User: The target is an ASCH domain-containing protein from Bacillaceae: MEQCDTAETLWQVYLQKNPHAKSKGYSAFAFGDGSKAMADELSALVVQGEKTGTSSAFALYGEEPLPKVGDFSVVLDGDGDAVAIIECLAVDLIPYHEVTEAHALSEGEGDRTLDYWKSVHEPFFTSELENVGHVFSTDMIVVFERFNVVHLPQQKKNS
The starting design is an 88-residue minibinder: RKYSDEDVIYLFIQFKDLGLRFVSDYKIDVMIYYFRNMKELRAVEVMIEETEEFLEEEGDKLSEERREFFEIFLEKLKELYEELKAEQ

Backbone model:
Amino acid sequence: MEQCDTAETLWQVYLQKNPHAKSKGYSAFAFGDGSKAMADELSALVVQGEKTGTSSAFALYGEEPLPKVGDFSVVLDGDGDAVAIIECLAVDLIPYHEVTEAHALSEGEGDRTLDYWKSVHEPFFTSELENVGHVFSTDMIVVFERFNVVHLPQQKKNS
Amino acid sequence: RKYSDEDVIYLFIQFKDLGLRFVSDYKIDVMIYYFRNMKELRAVEVMIEETEEFLEEEGDKLSEERREFFEIFLEKLKELYEELKAEQ
Repeated sequence: MEQCDTAETLWQVYLQKNPHAKSKGYSAFAFGDGSKAMADELSALVVQGEKTGTSSAFALYGEEPLPKVGDFSVVLDGDGDAVAIIECLAVDLIPYHEVTEAHALSEGEGDRTLDYWKSVHEPFFTSELENVGHVFSTDMIVVFERFNVVHLPQQKKNS
Repeated sequence: RKYSDEDVIYLFIQFKDLGLRFVSDYKIDVMIYYFRNMKELRAVEVMIEETEEFLEEEGDKLSEERREFFEIFLEKLKELYEELKAEQ
């Protein structure tokens, strides 16, 4: 709670105009590998509307719940500042080898091609899977989440 | 509890679709690992119930390979259930 103070502030602004979300709550996170540079890059793509999907390795879930349709998340940039609220629209479990050009396009990275997506995600997943004792395989399960931005911070002239 | 029965049923539907498209011991192992880390006995119970119901209703329509995939999954879920039960 305290380490996401900007997230809570943005969430409360959203709730004022969206009372249906009061009971659901949110989680806060930054996209990427934990680096500031990647969090900044990916969050900017979300804010710009270029990133509407994200992929993660199913093998890393368990204690952390899978996303589900209707979940709200507050996206943080590399400084930990809240830059968007997103709502989960779909969650698909797909084998890595079945990821498509459409999936890659929705993630907004690089030239938006599947080849680029694989060039980034294979090393990323290999590293993550090794940390939990798994070996990368094109049969690994990818959690693909599609989302919409439902709120952006505004530069308001009053407080 | 972080997961409702409906959340687990949704996960079963996703896993069923994966198994119907391509069988692999890896998929079973990863899903069992997920439930082991989740440590919610009710979630495993729901997954067992859904898998049993699927096999009873659709099992005869599956290829031997696909049926075996889900039967192995069910066996491992039941083993996990007893393991988790003993830990409580």
Where do they meet?

Advisor: The binder's first helix lies along the target's strand around Val91 and Leu93. Its second covers the target's Phe58 to Leu66 and reaches Asp139 and Met140. All structures and outcomes here come from computation, with no binding measured.

User: Say whether p.Lys27Arg + p.Tyr34Arg in the binder raises binding.

Advisor: It doesn't; predicted binding falls sharply. The mutant has no reliable placement. In helix 2, Lys27 only grazes the target, but Tyr34 rests against the target's Phe58, Tyr61, Gly62 and Leu66, a greasy patch that probably suits arginine poorly.

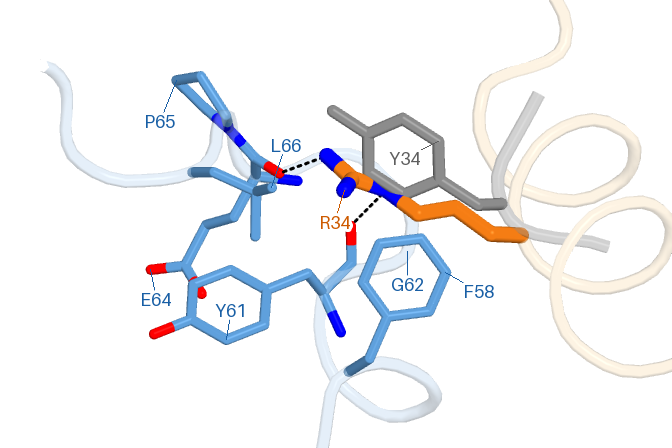
Binder p.Tyr34Arg near target Phe58, Tyr61 and Leu66, with the old side chain gray, the new orange and the target blue. Dashes in these pictures mark polar contacts in a single prediction; the text counts only contacts that most of the models share.

User: Evaluate p.Gln14Asp + p.Leu18Phe against the incumbent, the best design so far.

Advisor: It probably underperforms badly. No convincing complex emerges. In helix 1, Gln14 hydrogen-bonds to the backbone of target Val91 and Leu93, which the shorter aspartate may be unable to do. Phenylalanine might also crowd Leu18's place against target Leu93, Pro95 and Ile141.

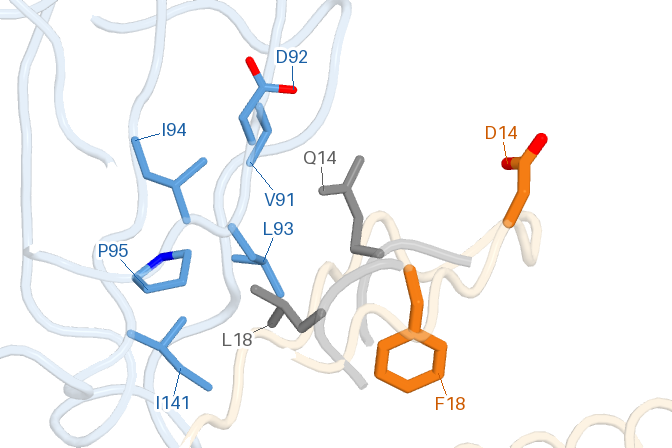
Binder p.Gln14Asp + p.Leu18Phe, overlaid on the earlier pose, near target Val91, Leu93 and Ile141.

User: How should p.Leu11Met + p.Phe22Asn + p.Ser24Gln rank?

Advisor: Below the incumbent, the prediction says. Its docking is uncertain, obscuring the cause. Originally, Leu11 touches target Phe58, while in the binder's loop Phe22 meets target Asp139 and Ser24 brushes it.

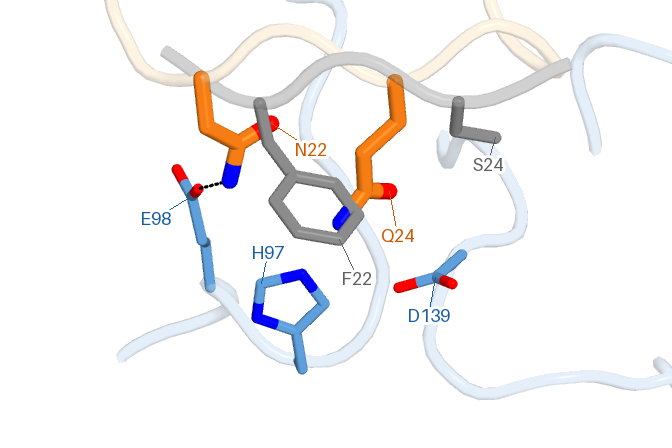
Binder p.Phe22Asn + p.Ser24Gln near target His97, Glu98 and Asp139.

User: Does p.Leu11Ile + p.Ser24Tyr + p.Asn37Phe strengthen, weaken or preserve binding?

Advisor: Weakens it greatly, by this estimate. The model cannot settle on a pose. Large rings may not fit where Ser24 skirts target Asp139 and Asn37 meets target Gly62, though reshaping Leu11 could also contribute.

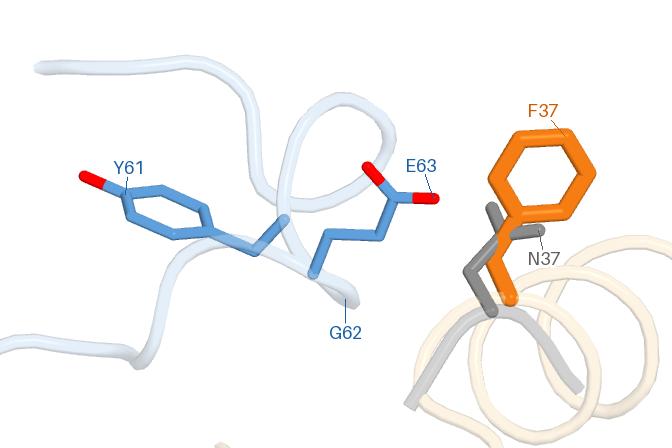
Binder p.Asn37Phe, overlaid on the earlier pose, near target Tyr61, Gly62 and Glu63.

User: Does p.Lys27Ser + p.Tyr34Phe favour binding or disfavour it?

Advisor: Favours it strongly in the model, making this the incumbent. Ser27 rests on target Ile141, which lysine hardly reached. Phe34 keeps tyrosine's four partners, and shedding the hydroxyl may suit that nonpolar patch. Binder Ser24 and Tyr26 also gain contacts. Neither mutation can take sole credit.

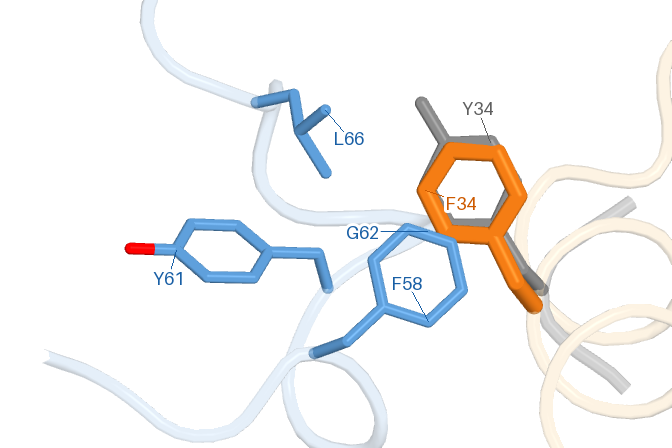
Binder p.Tyr34Phe beside target Phe58, Tyr61, Gly62 and Leu66.

User: Imagine the incumbent with p.Leu18Val + p.Val30Pro + p.Phe34Tyr. How would affinity compare?

Advisor: Much lower predicted affinity. No dependable pose remains. Proline probably disrupts helix 2 where Val30 meets target Phe58, Ala59 and Ile141. Valine also shortens the side chain facing target Leu93, and the hydroxyl returns at binder position 34.

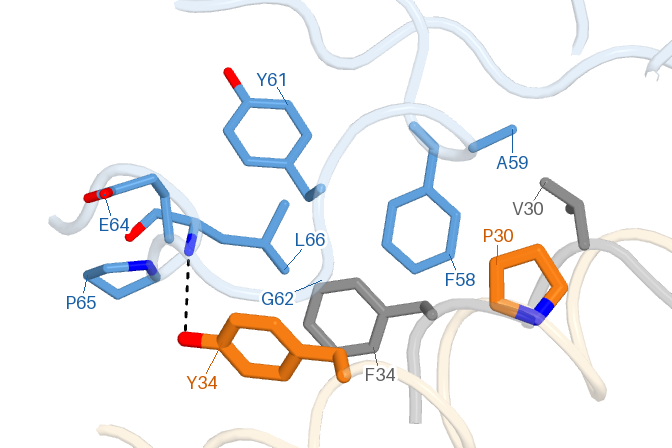
Binder p.Val30Pro + p.Phe34Tyr near target Phe58, Ala59, Tyr61 and Leu66.

User: Say whether p.Lys2Arg + p.Leu18Tyr raises binding.

Advisor: It doesn't; modelled binding drops steeply. Arg2 touches target Glu63 as lysine did. Tyr18 keeps leucine's partners and adds target Ile94, while binder Met38 loses target Gly62. These contacts hardly explain the drop, but both mutants with a ring at position 18 fare badly, suggesting limited room.

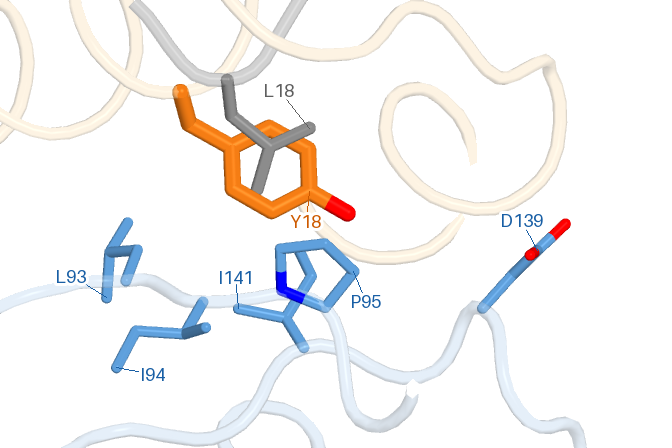
Binder p.Leu18Tyr beside target Leu93, Ile94, Pro95 and Ile141.

User: Evaluate p.Ser24Val + p.Tyr26Phe + p.Tyr33Phe.

Advisor: It probably underperforms the incumbent. Each mutation removes a hydroxyl and its hydrogen bond: Ser24's to target Asp139, and those from Tyr26 and Tyr33 in helix 2 to the backbone of target Val135 and Val132. The rings still touch the target, so this edge seems to reward polar groups.

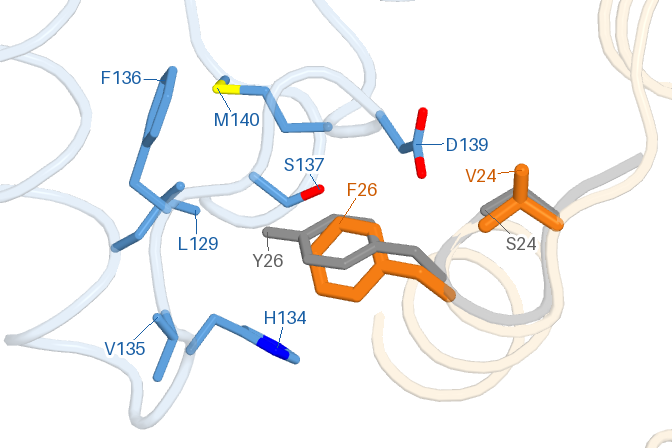
Binder p.Ser24Val + p.Tyr26Phe near target Val135, Ser137, Asp139 and Met140.

User: How should p.Asp7Tyr + p.Leu11Ile rank?

Advisor: Below the incumbent, as computed. In helix 1, Tyr7 trades a salt bridge with target Lys68 for contacts with target Pro65 and Leu66, and Ile11 shifts from target Phe58 to Leu66. Binder Tyr3 and Tyr10 lose their original backbone hydrogen bonds. The new contacts apparently fail to compensate.

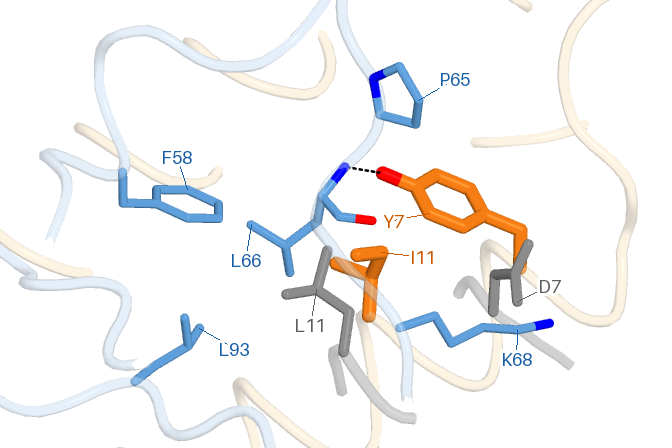
Binder p.Asp7Tyr + p.Leu11Ile near target Phe58, Pro65, Leu66 and Lys68.

User: What is your best estimate for p.Lys2Glu + p.Gln14Phe + p.Arg21Ala?

Advisor: It weakens binding severely, by this estimate. The mutant finds no trustworthy placement. Phenylalanine cannot make Gln14's hydrogen bonds, alanine cannot replace Arg21's salt bridge with target Glu98, and Glu2 puts a like charge near target Glu63. Any of these could matter.

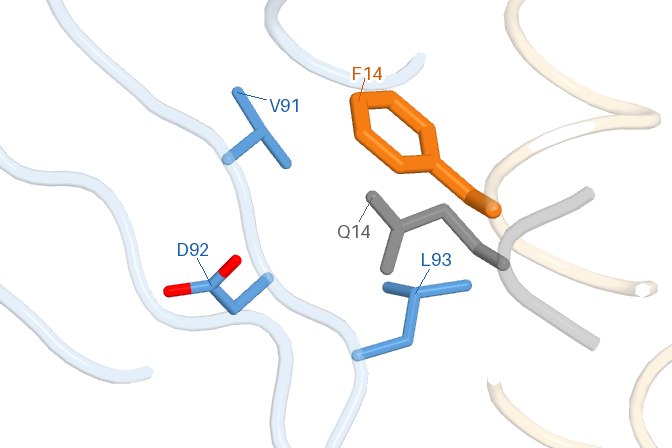
Binder p.Gln14Phe near target Val91, Asp92 and Leu93.

User: Does p.Leu18Ile + p.Ser27Tyr favour binding or disfavour it?

Advisor: Favours it, as modelled, and both mutations carry forward. Ile18 keeps leucine's partners. Tyr27 retains target Ile141, reaches target Pro95 and hydrogen-bonds to the backbone of target Asp139. That broader coverage may outweigh Ser24 losing target Asp139 and Gln14 losing its bond to target Val91.

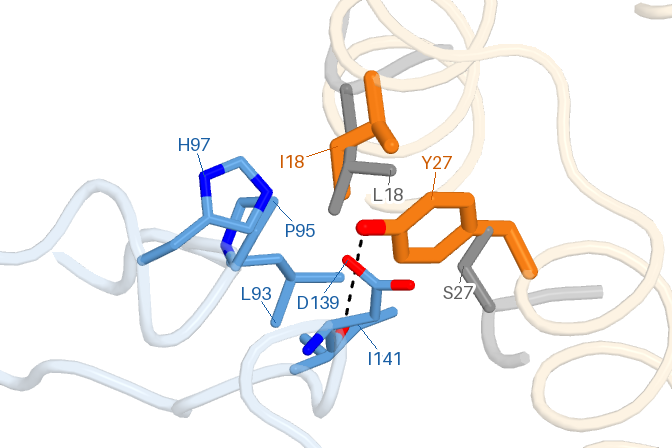
Binder p.Leu18Ile + p.Ser27Tyr beside target Leu93, Pro95, Asp139 and Ile141.

User: Imagine adding p.Arg1Ser + p.Phe22His + p.Val30Leu. How would affinity compare?

Advisor: Higher predicted affinity, so this becomes the incumbent. Binder position 1 makes no lasting contact either way. His22 gives up phenylalanine's contacts with target Pro95 and His97 but hydrogen-bonds to target Glu98. The longer Leu30 keeps target Phe58 and Ala59 and also reaches Ile141. Either could explain the gain.

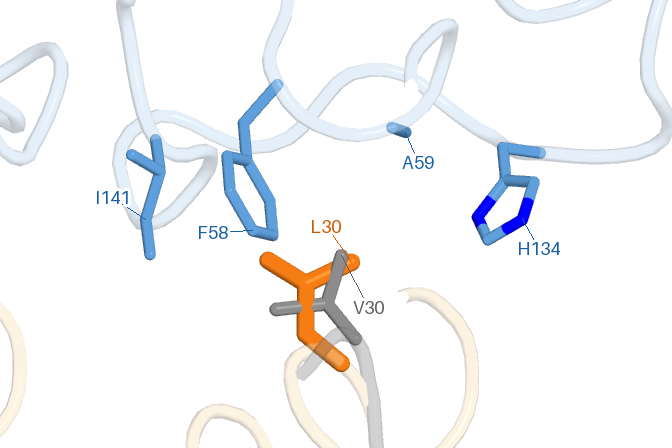
Binder p.Val30Leu beside target Phe58, Ala59 and Ile141.

User: Say whether p.Ser4Thr + p.Met38Asn raises binding.

Advisor: It doesn't; predicted binding is flat, and the incumbent stays. Binder position 4 remains out of steady contact. In helix 2, Asn38 touches target Gly62 as methionine did and adds a backbone hydrogen bond, which may merely replace one to water.

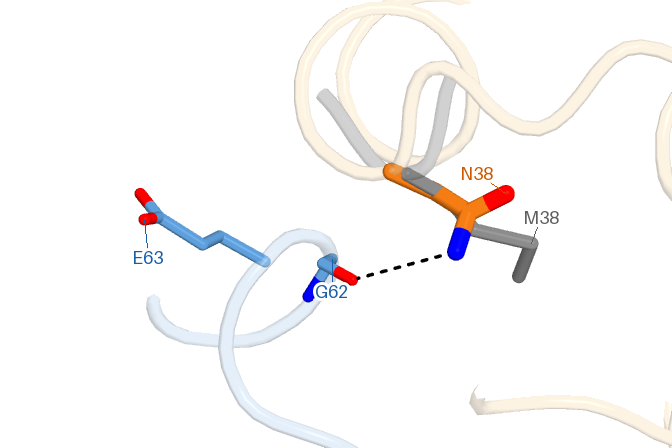
Binder p.Met38Asn beside target Gly62 and Glu63.

User: Evaluate p.Ser4Thr + p.Met38Asn + p.Lys61Glu.

Advisor: It probably matches the incumbent, which stays. Asn38 again bonds to target Gly62. The only addition reverses a charge in the binder's third helix, where neither residue holds a target contact, and has no evident effect.

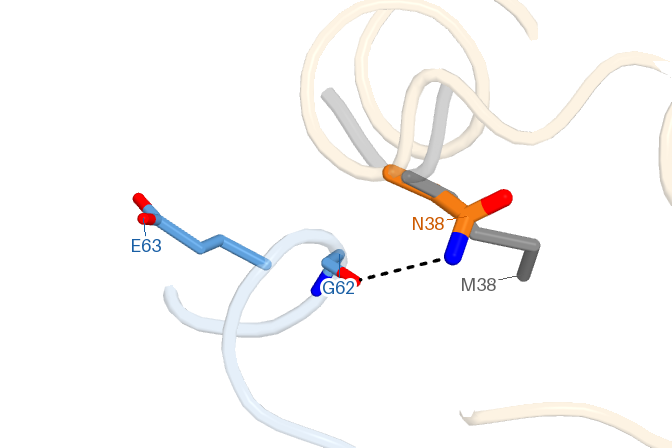
Binder p.Met38Asn in this triple mutant, beside target Gly62 and Glu63.

User: How should p.Asp7Asn + p.His22Arg rank?

Advisor: Far below the incumbent in the prediction. Asn7 still touches target Lys68 but cannot form the salt bridge. Arg22 leaves target Glu98 for His97 and a salt bridge with Asp139. Meanwhile Gln14 and Tyr27 lose their hydrogen bonds to the target backbone and Ile18 loses target Ile141, suggesting the interface shifts.

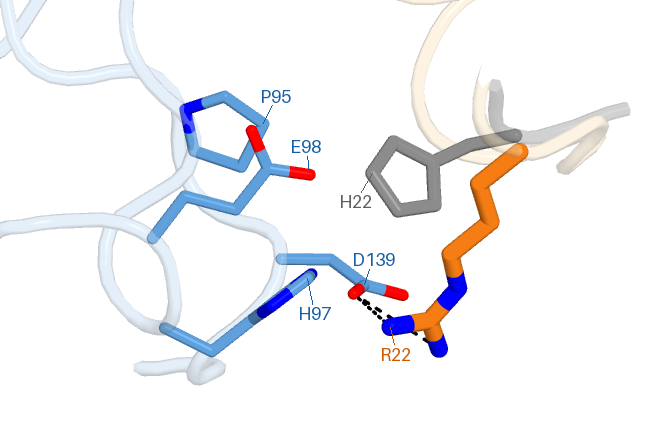
Binder p.His22Arg near target His97, Glu98 and Asp139.

User: Does p.Leu30Glu + p.Met38Asn strengthen, weaken or preserve binding?

Advisor: Preserves it, by this estimate, so the incumbent stands. Glu30 gives up target Phe58 and Ala59 but hydrogen-bonds to the backbone of target Ile141, while Asn38 stays against target Gly62. Elsewhere Ser24 and Tyr26 regain hydrogen bonds and His22 loses its own, so the changes may cancel.

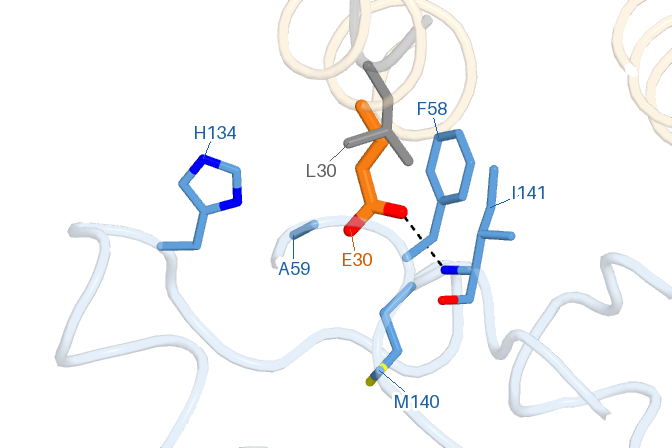
Binder p.Leu30Glu near target Phe58, Ala59 and Ile141.

User: Which design is best overall?

Advisor: The one carrying p.Arg1Ser + p.Leu18Ile + p.Phe22His + p.Lys27Tyr + p.Val30Leu + p.Tyr34Phe. It is predicted to bind far better than the start, with a confidently modelled interface.
Its sequence is: SKYSDEDVIYLFIQFKDIGLRHVSDYYIDLMIYFFRNMKELRAVEVMIEETEEFLEEEGDKLSEERREFFEIFLEKLKELYEELKAEQ

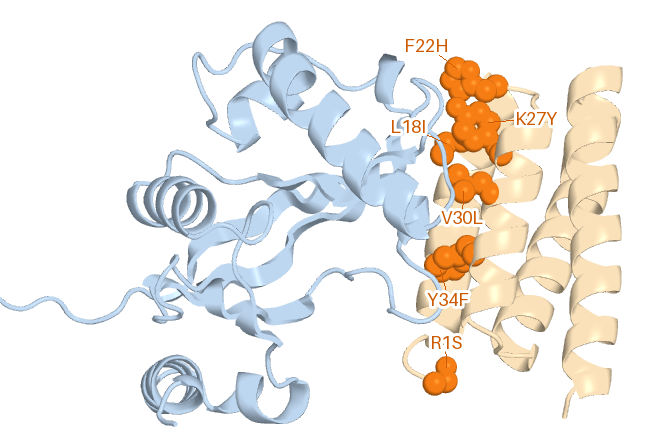
The final complex, with the target pale blue, the binder pale orange and side chains differing from the start as orange spheres.

User: What does this target want from a binder?

Advisor: The predictions favour two hydrophobic anchors: phenylalanine at binder position 34 against target Phe58, Tyr61 and Leu66, and leucine or isoleucine at 18 against target Leu93, Pro95 and Ile141. Tyr27 and Leu30 add coverage of target Ile141, although position 30 also tolerates glutamate.

Around these, they favour polar partners: binder Asp7 for target Lys68, Gln14 for the target's strand backbone, and Arg21 and His22 for target Glu98. Binder Tyr26 and Tyr33 are best left as tyrosines, while positions 4, 38 and 61 accept the substitutions tried.

They disfavour mutants with rings at binder position 18, proline at 30 or arginine at 22 or 34, and those replacing Asp7 or Gln14. Because the mutations come in groups, each of these single-position preferences is an inference.